The target was human FACT complex subunit SSRP1: GPMAETLEFNDVYQEVKGSMNDGRLRLSRQGIIFKNSKTGKVDNIQAGELTEGIWRRVALGHGLKLLTKNGHVYKYDGFRESEFEKLSDFFKTHYRLELMEK

The starting antibody Fv, with VH and VL each numbered sequentially, was: VH: QVQLQESGPGLVAPSQSLSITCTVSGFSLTGADMNWVRQPPGKGLEWLGMISRGGNTFYNSALKSRLSISKDNSKSQVFLKMNSLHTDDTARYYCARDDFIFIEYWGQGTTLTVSS VL: DIVLTQSPASLSASVGETVTITCRASGNLNNLVAWYQQKQGKSPQLLVYSARTLKDGVPSRFSGSGSGTQYSLKINSLQPEDFGSYYCQHLNTQPRTFGGGTKLEIK

Computed backbone of the complex, before any changes:
């Protein structure tokens, strides 16, 4: 069958000024979008801007730390350990990046 | 099947208040962000505001002092209230759901006429 | 608030022609732009999201482009069913304002 075009996560968290704000994360061939449910702010990370992806244990399970060419850092927490494989495969396939486990 | 249906008073006198209800089916409001948009006759779309899945509200800056958006998750209803109406508020009022961050599902809209 | 200036306000074209509608923003939209089509008497329908991604089922003659503060919707080989109004909307920040619209009439 056709390869998945997107991954969506409905209960992802971003730290903003000491608070953990829930939101929704979508990964696609174009990049990564996060919608912060509390502030209404949207992060839009173009696939071509990603330089590094890090998978690590955090207080809310596991987290993604994403680095971009301009030095900006994005952190999204609340993933389950079981979600690593599909995220790793997606990054490898669509972003040409190996997620680094730490 | 996702469905959205607006219902409102149709005709309201100036200086009174508007209350429109959007009744939804096929999804839960606890997982959805809901928008209100209006369109005056022969004119363009004007975003009025939204209520997030968690109940946070955001409003059109020019109308903020007159608008209130709320919801009842258990009744699958979203409410738009607008105070101090005048004739320029005559429009078709839509409720709409984001698929993610982009509005994809629209109701049919309900017409409000503000007239003496 | 980010202001969207959409041009042209109206436009007439023949079947088979290519048309382009532009949307200029007062601030960087970071590609968080949607385009909608509204036919007479109907609710708007999403055509393009994230500046250039076609919604499923939208004909490939539609395309979106742009970055930063300037975005465009292009319709190749215009068909009779394409007449109506077109709107851009930004979603980068609140409020999520619409452009003023473009009315497309088929000659």
């Amino acid at each position: 069958g056709p390869m998945a075009e997107t991954l969506e996560f409905n209960d992802v968290y971003q730290e903003v000024k000491g608070s953990m704000n829930d939101g929704r994360l979508r990964l696609s061939r174009q990049g990564i979008i996060f919608k912060n449910s509390k502030t209404g702010k949207v992060d839009n990370i173009q696939a071509g801007e990603l330089t590094e992806g890090i998978w690590r244990r955090v207080a809310l399970g596991h987290g993604l730390k994403l680095l971009t060419k301009n030095g900006h850092v994005y952190k999204y927490d609340g993933f389950r350990e079981s979600e690593f494989e599909k995220l790793s495969d997606f990054f490898k396939t669509h972003y040409r990046l190996e997620l680094m486990e730490k | 099947q996702v469905q959205l249906q607006e219902s409102g008073p149709g005709l309201v006198a100036p200086s009174q208040s508007l209350s429109i209800t959007c009744t939804v089916s096929g999804f839960s409001l606890t997982g959805a962000d809901m928008n209100w948009v209006r369109q005056p006759p022969g004119k363009g779309l004007e975003w009025l505001g939204m209520i997030s899945r968690g109940g946070n509200t955001f409003y059109n800056s020019a109308l903020k002092s007159r608008l209130s958006i709320s919801k009842d998750n258990s009744k699958s209803q979203v409410f738009l209230k607008m105070n101090s109406l005048h004739t320029d508020d005559t429009a078709r009022y839509y409720c709409a759901r984001d698929d993610f961050i982009f509005i994809e599902y629209w109701g049919q809209g309900t017409t409000l006429t503000v007239s003496s | 608030d980010i202001v969207l200036t959409q041009s042209p306000a109206s436009l007439s074209a023949s079947v088979g022609e290519t048309v382009t509608i532009t949307c200029r923003a007062s601030g960087n939209l970071n590609n968080l732009v949607a385009w909608y089509q509204q036919k007479q008497g109907k609710s708007p329908q999403l055509l393009v999201y994230s500046a250039r991604t076609l919604k499923d089922g939208v004909p490939s003659r539609f395309s979106g482009s742009g970055s930063g503060t300037q975005y465009s919707l292009k319709i190749n080989s215009l068909q009779p069913e394409d007449f109506g109004s077109y709107y851009c909307q930004h979603l980068n920040t609140q409020p999520r304002t619409f452009g003023g619209g473009t009315k497309l009439e088929i000659k």

Every binding verdict here came from scoring a predicted interface, so structures and outcomes alike were computed, not measured.

## Mutant 1: VL L91V

Let's begin in CDR-L3, where VL L91V shortened a leucine that only grazed target V42. Predicted binding was much stronger, and this mutant became the reference, our running best.

The valine just brushed target G40 and V42, while VH F58 picked up target K38. Such light contacts hardly explained the gain; perhaps the smaller side chain let the surrounding loops settle.

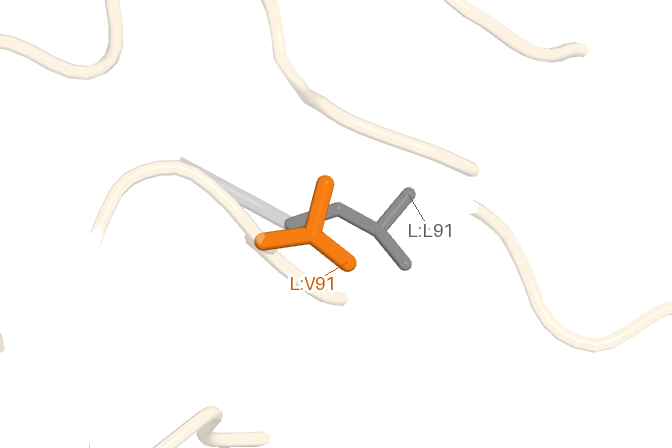
VL L91V is shown with the old side chain gray and the new one orange; target residues, blue in close-ups, are too distant to appear here. Only one of the repeated predictions is pictured each time, with dashes for its possible hydrogen bonds; the description keeps to bonds found in a majority of the models.

## Mutant 2: VH F100N

In CDR-H3, VH F100N replaced a phenylalanine that lay against target R24, R26 and I33 and made a backbone hydrogen bond to K35. The predicted loss was large.

The complex could not be modelled reliably, leaving no new contacts to read. Presumably a small amide could not replace a ring spread over an isoleucine and two arginines.

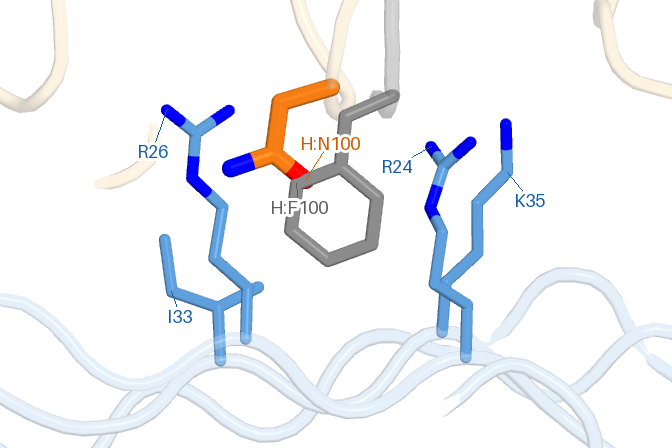
VH F100N is shown with target R24, R26, I33 and K35.

## Mutant 3: VH N56Y

Next came VH N56Y in CDR-H2, where the asparagine hydrogen-bonded to the backbone of target S37. The swap was predicted to be harmless, though no improvement, and the reference stood.

Tyrosine leaned on target K38 instead, apparently an even trade of a hydrogen bond for packing.

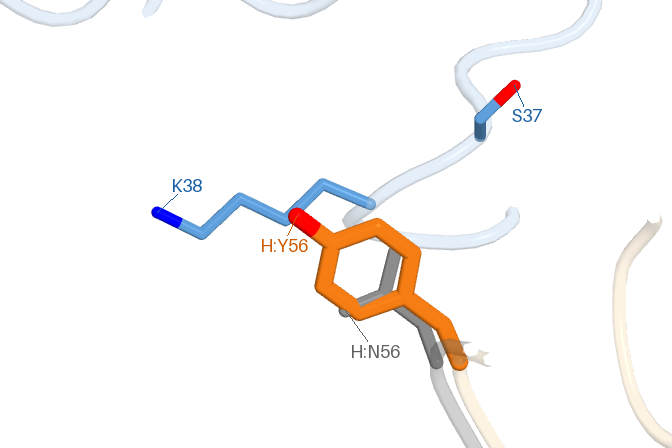
VH N56Y appears beside target S37 and K38.

## Mutant 4: VH I101V and VL N31Y

Now consider a pair. VH I101V trimmed an isoleucine touching target I33, K35 and V42, while VL N31Y replaced an asparagine that skimmed target N44 and Q46. Predicted affinity increased, and both swaps entered the reference.

Valine kept target K35 and V42, tyrosine rested on Q46, and VL T93 reached target K41. The ring's broader surface may have helped, but neither swap was tested alone.

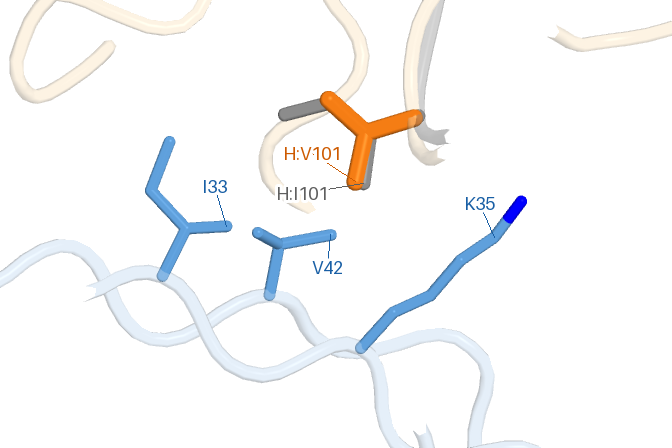
VH I101V is shown with target I33, K35 and V42.

## Mutant 5: VL Q94M

VL Q94M changed a CDR-L3 glutamine that sat against target G40. Predicted binding was essentially unchanged, so glutamine stayed.

Methionine covered the same glycine, suggesting that this contact had no particular need for an amide.

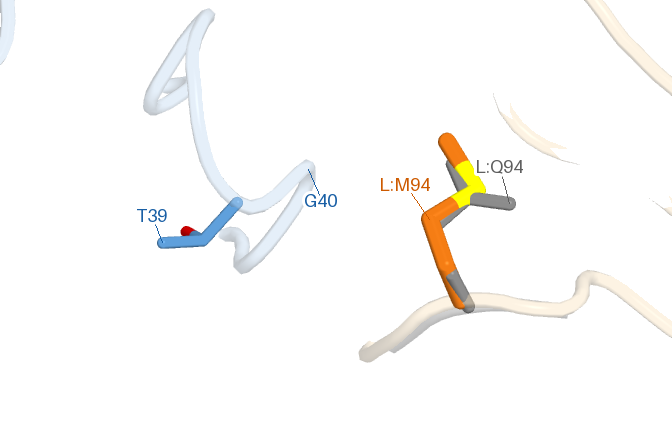
VL Q94M appears with target T39 and G40.

## Mutant 6: VH R53Y and VH V101N

VH R53Y removed an arginine that hydrogen-bonded to the target's N10 backbone, formed a salt bridge with D22 and lay against R24 despite their like charges. Alongside it, VH V101N replaced the valine on target K35 and V42. The mutant was inferior by the score.

Tyrosine hydrogen-bonded to target D22 and the G23 backbone and still touched R24; asparagine kept only K35. Losing the salt bridge, the nonpolar contact with V42, or both may have outweighed any relief from repulsion.

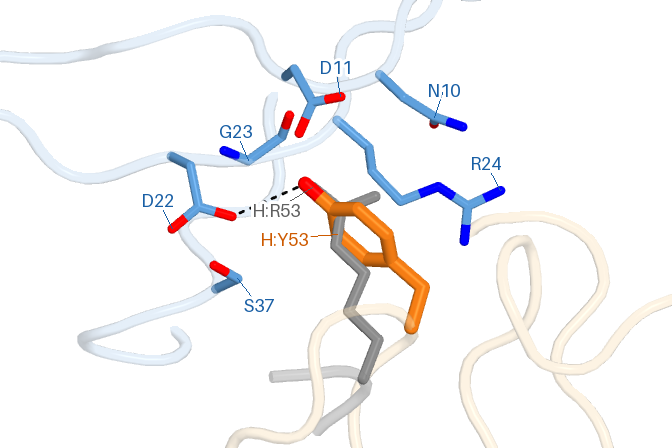
VH R53Y is shown among target N10, D22, G23 and R24.

## Mutant 7: VL N92K

Back in CDR-L3, VL N92K altered a residue whose backbone hydrogen-bonded to the backbone of target V42. This brought a predicted gain, and the lysine joined the reference.

That bond persisted, yet VH R53 and VH D98 lost their salt bridges to target D22 and K35, and VL T93 left target K41. The contacts did not explain the improvement.

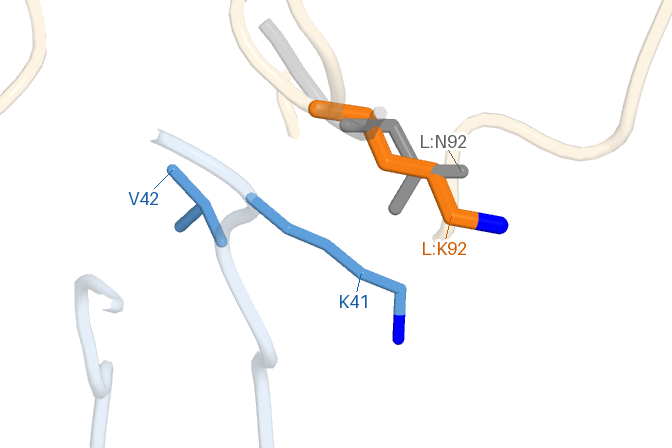
VL N92K appears beside target K41 and V42.

## Mutant 8: VH V101T

VH V101T put a hydroxyl in place of a methyl on the valine touching target K35 and V42. Predicted binding was weaker.

Threonine held only V42. VH D98 regained its salt bridge to target K35, while VH D33 lost one to target R24. Since valine and threonine are so alike in shape, added polarity was the likely problem.

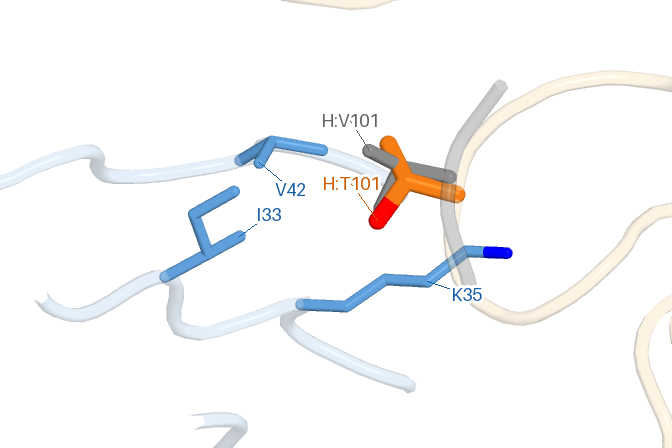
VH V101T is shown with target I33, K35 and V42.

## Mutant 9: VL V91W

With VL V91W, a valine in glancing contact with target V42 became tryptophan. The swap was predicted to be harmful.

For all its size, tryptophan only brushed target K35 and V42. That lysine gained contacts with VH D98 and VH F100 but lost VH V101, so the bulk may have disturbed neighbouring packing.

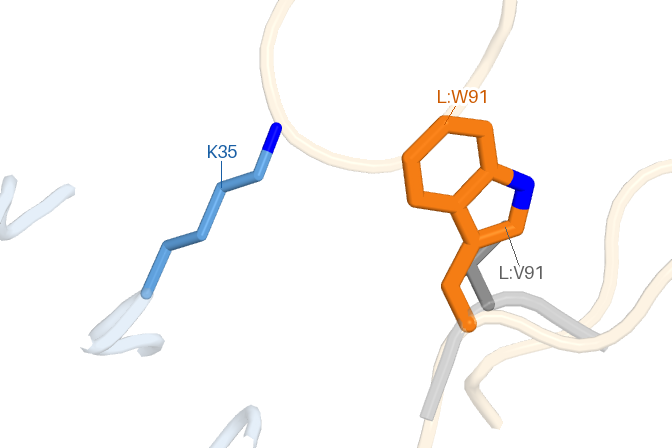
VL V91W appears with target K35.

## Mutant 10: VH F58K and VH F100W

Here two rings changed together. VH F58K replaced the one over target K38, T39 and G40; VH F100W enlarged the one over target R24, L25, R26 and I33. Predicted affinity decreased sharply.

The new lysine touched only target T39. Tryptophan kept the packing but lost the backbone hydrogen bond to target K35. Either loss could have mattered, as could adding positive charge beside a lysine-rich stretch.

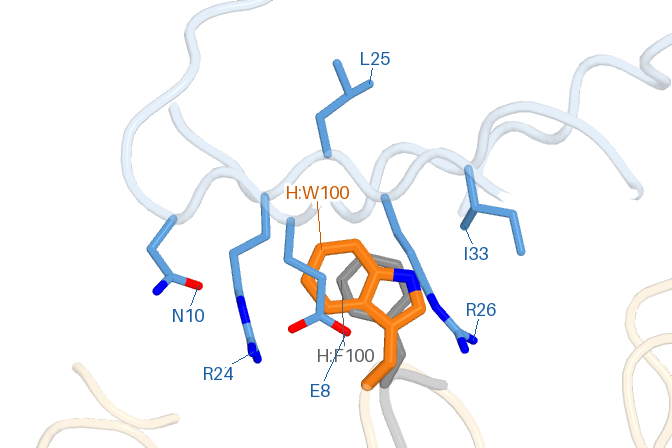
VH F100W is shown with target R24, L25, R26 and I33.

## Mutant 11: VH F100V and VL V91F

VH F100V took away that same ring on target R24, L25, R26 and I33, while VL V91F added one at the fringe of target V42. By the score, the pair was far inferior.

VH V100 reached only target K35, VL F91 still scarcely met V42, and VH V101 lost both its contacts. A ring on VL apparently could not compensate for uncovering the patch beneath CDR-H3.

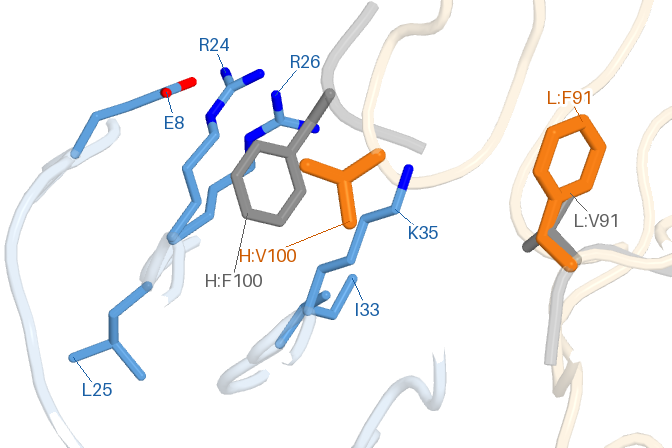
VH F100V and VL V91F appear with target R24, L25, R26, I33 and K35.

## Mutant 12: VL L32F

Turn to CDR-L1, where VL L32F changed a leucine nestled against target V42 and N44. Predicted binding was much weaker.

No trustworthy binding arrangement emerged, so we can only suspect that the rigid, larger ring did not fit the leucine's space.

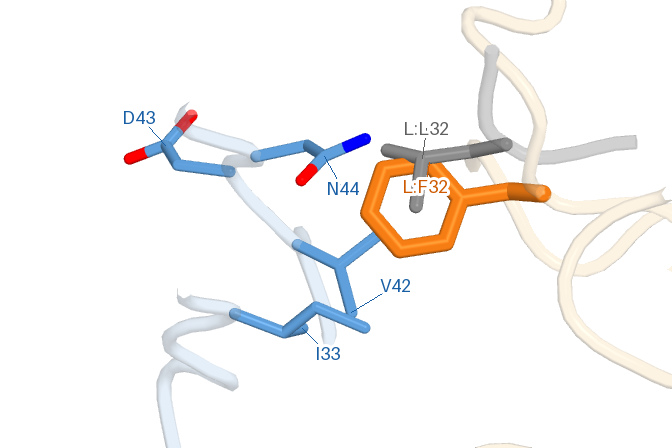
VL L32F is shown with target I33, V42, D43 and N44.

## Mutant 13: VH F100R and VL L32I

VH F100R replaced the ring on target R24, L25, R26 and I33, and VL L32I reshaped the leucine on target V42 and N44. The result was a large predicted loss.

The antibody docked differently, with the arginine against the target's like-charged R96 and the isoleucine on the target's D89, K92 and T93. Repulsion from target R24 and R26 plausibly disfavoured the original site, though the isoleucine may have contributed.

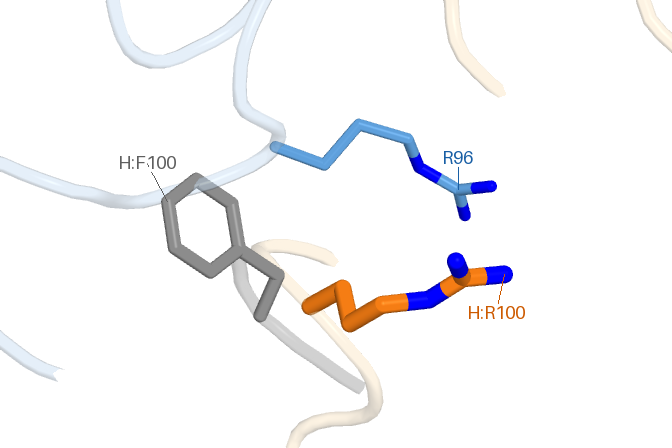
VH F100R appears with target R96, the old binder superimposed on the new pose.

## Mutant 14: VL V91F

VL V91F now came alone, replacing the valine that grazed target V42. Predicted affinity decreased.

Phenylalanine made no better contact. Some interactions formed elsewhere, but salt bridges to target R24 and R26 disappeared, as did the contact of VH F100 with target L25. Leucine, tryptophan and phenylalanine had all trailed valine, suggesting limited room here.

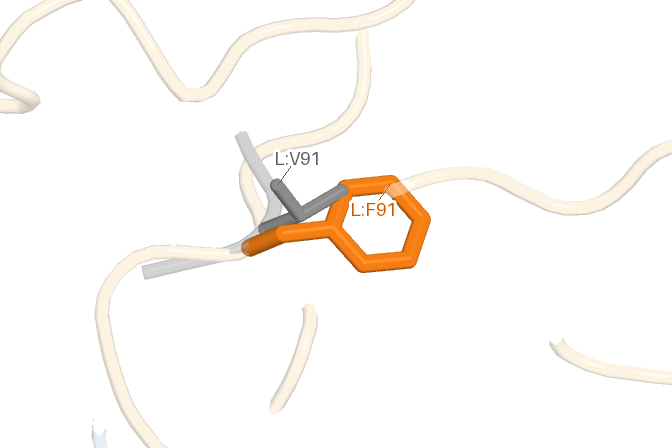
VL V91F is shown with no target residue near enough to draw.

## Mutant 15: VL N30F and VL T53H

VL N30F replaced an asparagine bonded to target N44 through both backbone and side chain, and VL T53H changed a threonine just reaching target Q30. Together they were predicted to be harmless but no better, and neither was kept.

Phenylalanine retained only the backbone hydrogen bond, while histidine settled against Q30. VL K92 added a salt bridge to target D43 and a hydrogen bond to the V42 backbone. Gains and losses may have cancelled.

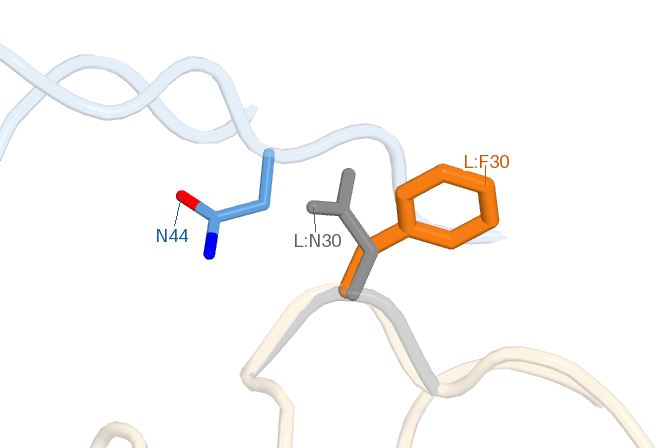
VL N30F appears beside target N44.

## Mutant 16: VH F58V and VL Y31I

VH F58V replaced the ring over target K38, T39 and G40, and VL Y31I replaced the ring on target Q46. This pair was predicted to be very harmful.

Valine merely grazed target T39, isoleucine skimmed Q30, N44 and Q46, and VL Q94 lost target G40. The branched side chains probably lacked the rings' reach, though we cannot divide the loss between them.

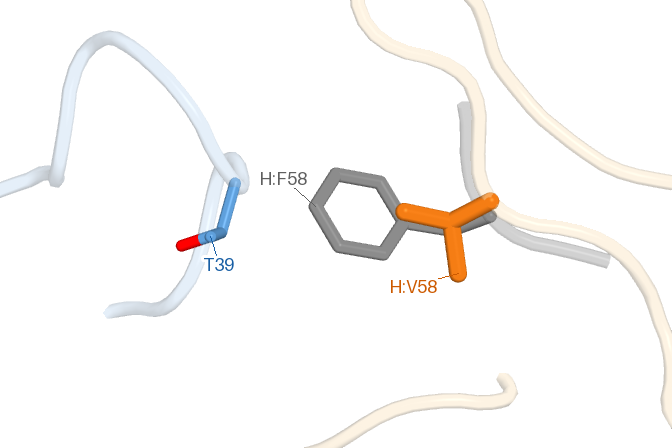
VH F58V is shown with target T39, the old binder overlaid on the new pose.

## Mutant 17: VH F58Y

VH F58Y added a hydroxyl to the ring covering target K38, T39 and G40. Predicted affinity held about level, and the reference kept phenylalanine.

Tyrosine preserved that packing and hydrogen-bonded to the backbones of target S37 and K38. Those bonds may only have repaid the cost of stripping water from the polar groups.

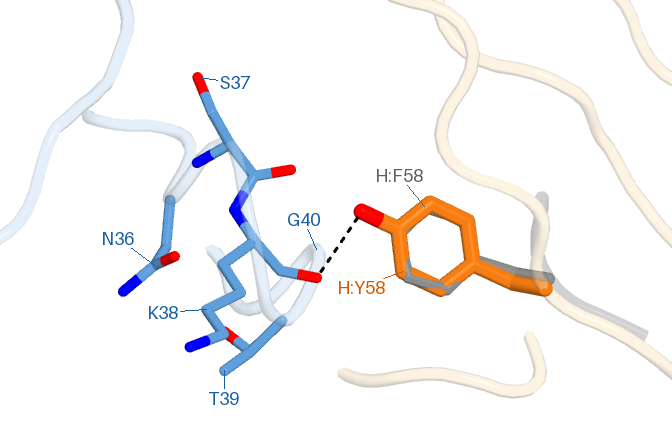
VH F58Y appears with target S37, K38, T39 and G40.

## What the predictions favored

The best design was mutant 7, carrying VH I101V with VL N31Y, L91V and N92K. Its interface was confidently modelled, and its predicted binding was much stronger than the start's.

Its sequence was: VH: QVQLQESGPGLVAPSQSLSITCTVSGFSLTGADMNWVRQPPGKGLEWLGMISRGGNTFYNSALKSRLSISKDNSKSQVFLKMNSLHTDDTARYYCARDDFVFIEYWGQGTTLTVSS VL: DIVLTQSPASLSASVGETVTITCRASGNLNYLVAWYQQKQGKSPQLLVYSARTLKDGVPSRFSGSGSGTQYSLKINSLQPEDFGSYYCQHVKTQPRTFGGGTKLEIK

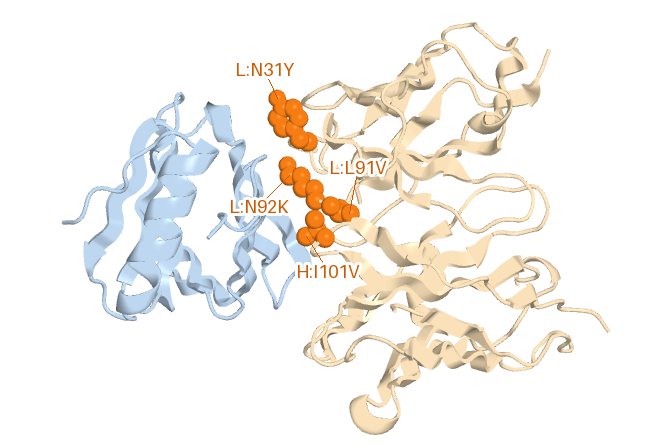
The whole final complex is shown with the target pale blue, the binder pale orange and the changed side chains as orange spheres.

So what did this target want? The predictions favored phenylalanine at VH 100, across target R24, L25, R26 and I33, and phenylalanine or tyrosine at VH 58, over target K38 to G40. Around target V42 they favored modest nonpolar side chains: valine at VH 101 and VL 91, and leucine at VL 32. They also preferred lysine at VL 92, for unclear reasons, and tyrosine at VL 31, whose gain came paired with VH I101V. Acidic VH D33 and D99 met the target's basic R24, K35 and R26, though neither was varied.

VH 56 and VL 30, 53 and 94 tolerated the swaps tried. The things to avoid, by these predictions, were bulk at VL 91 or VL 32, polarity at VH 101, replacing VH F100 and, less certainly, giving up the ring at VH 58.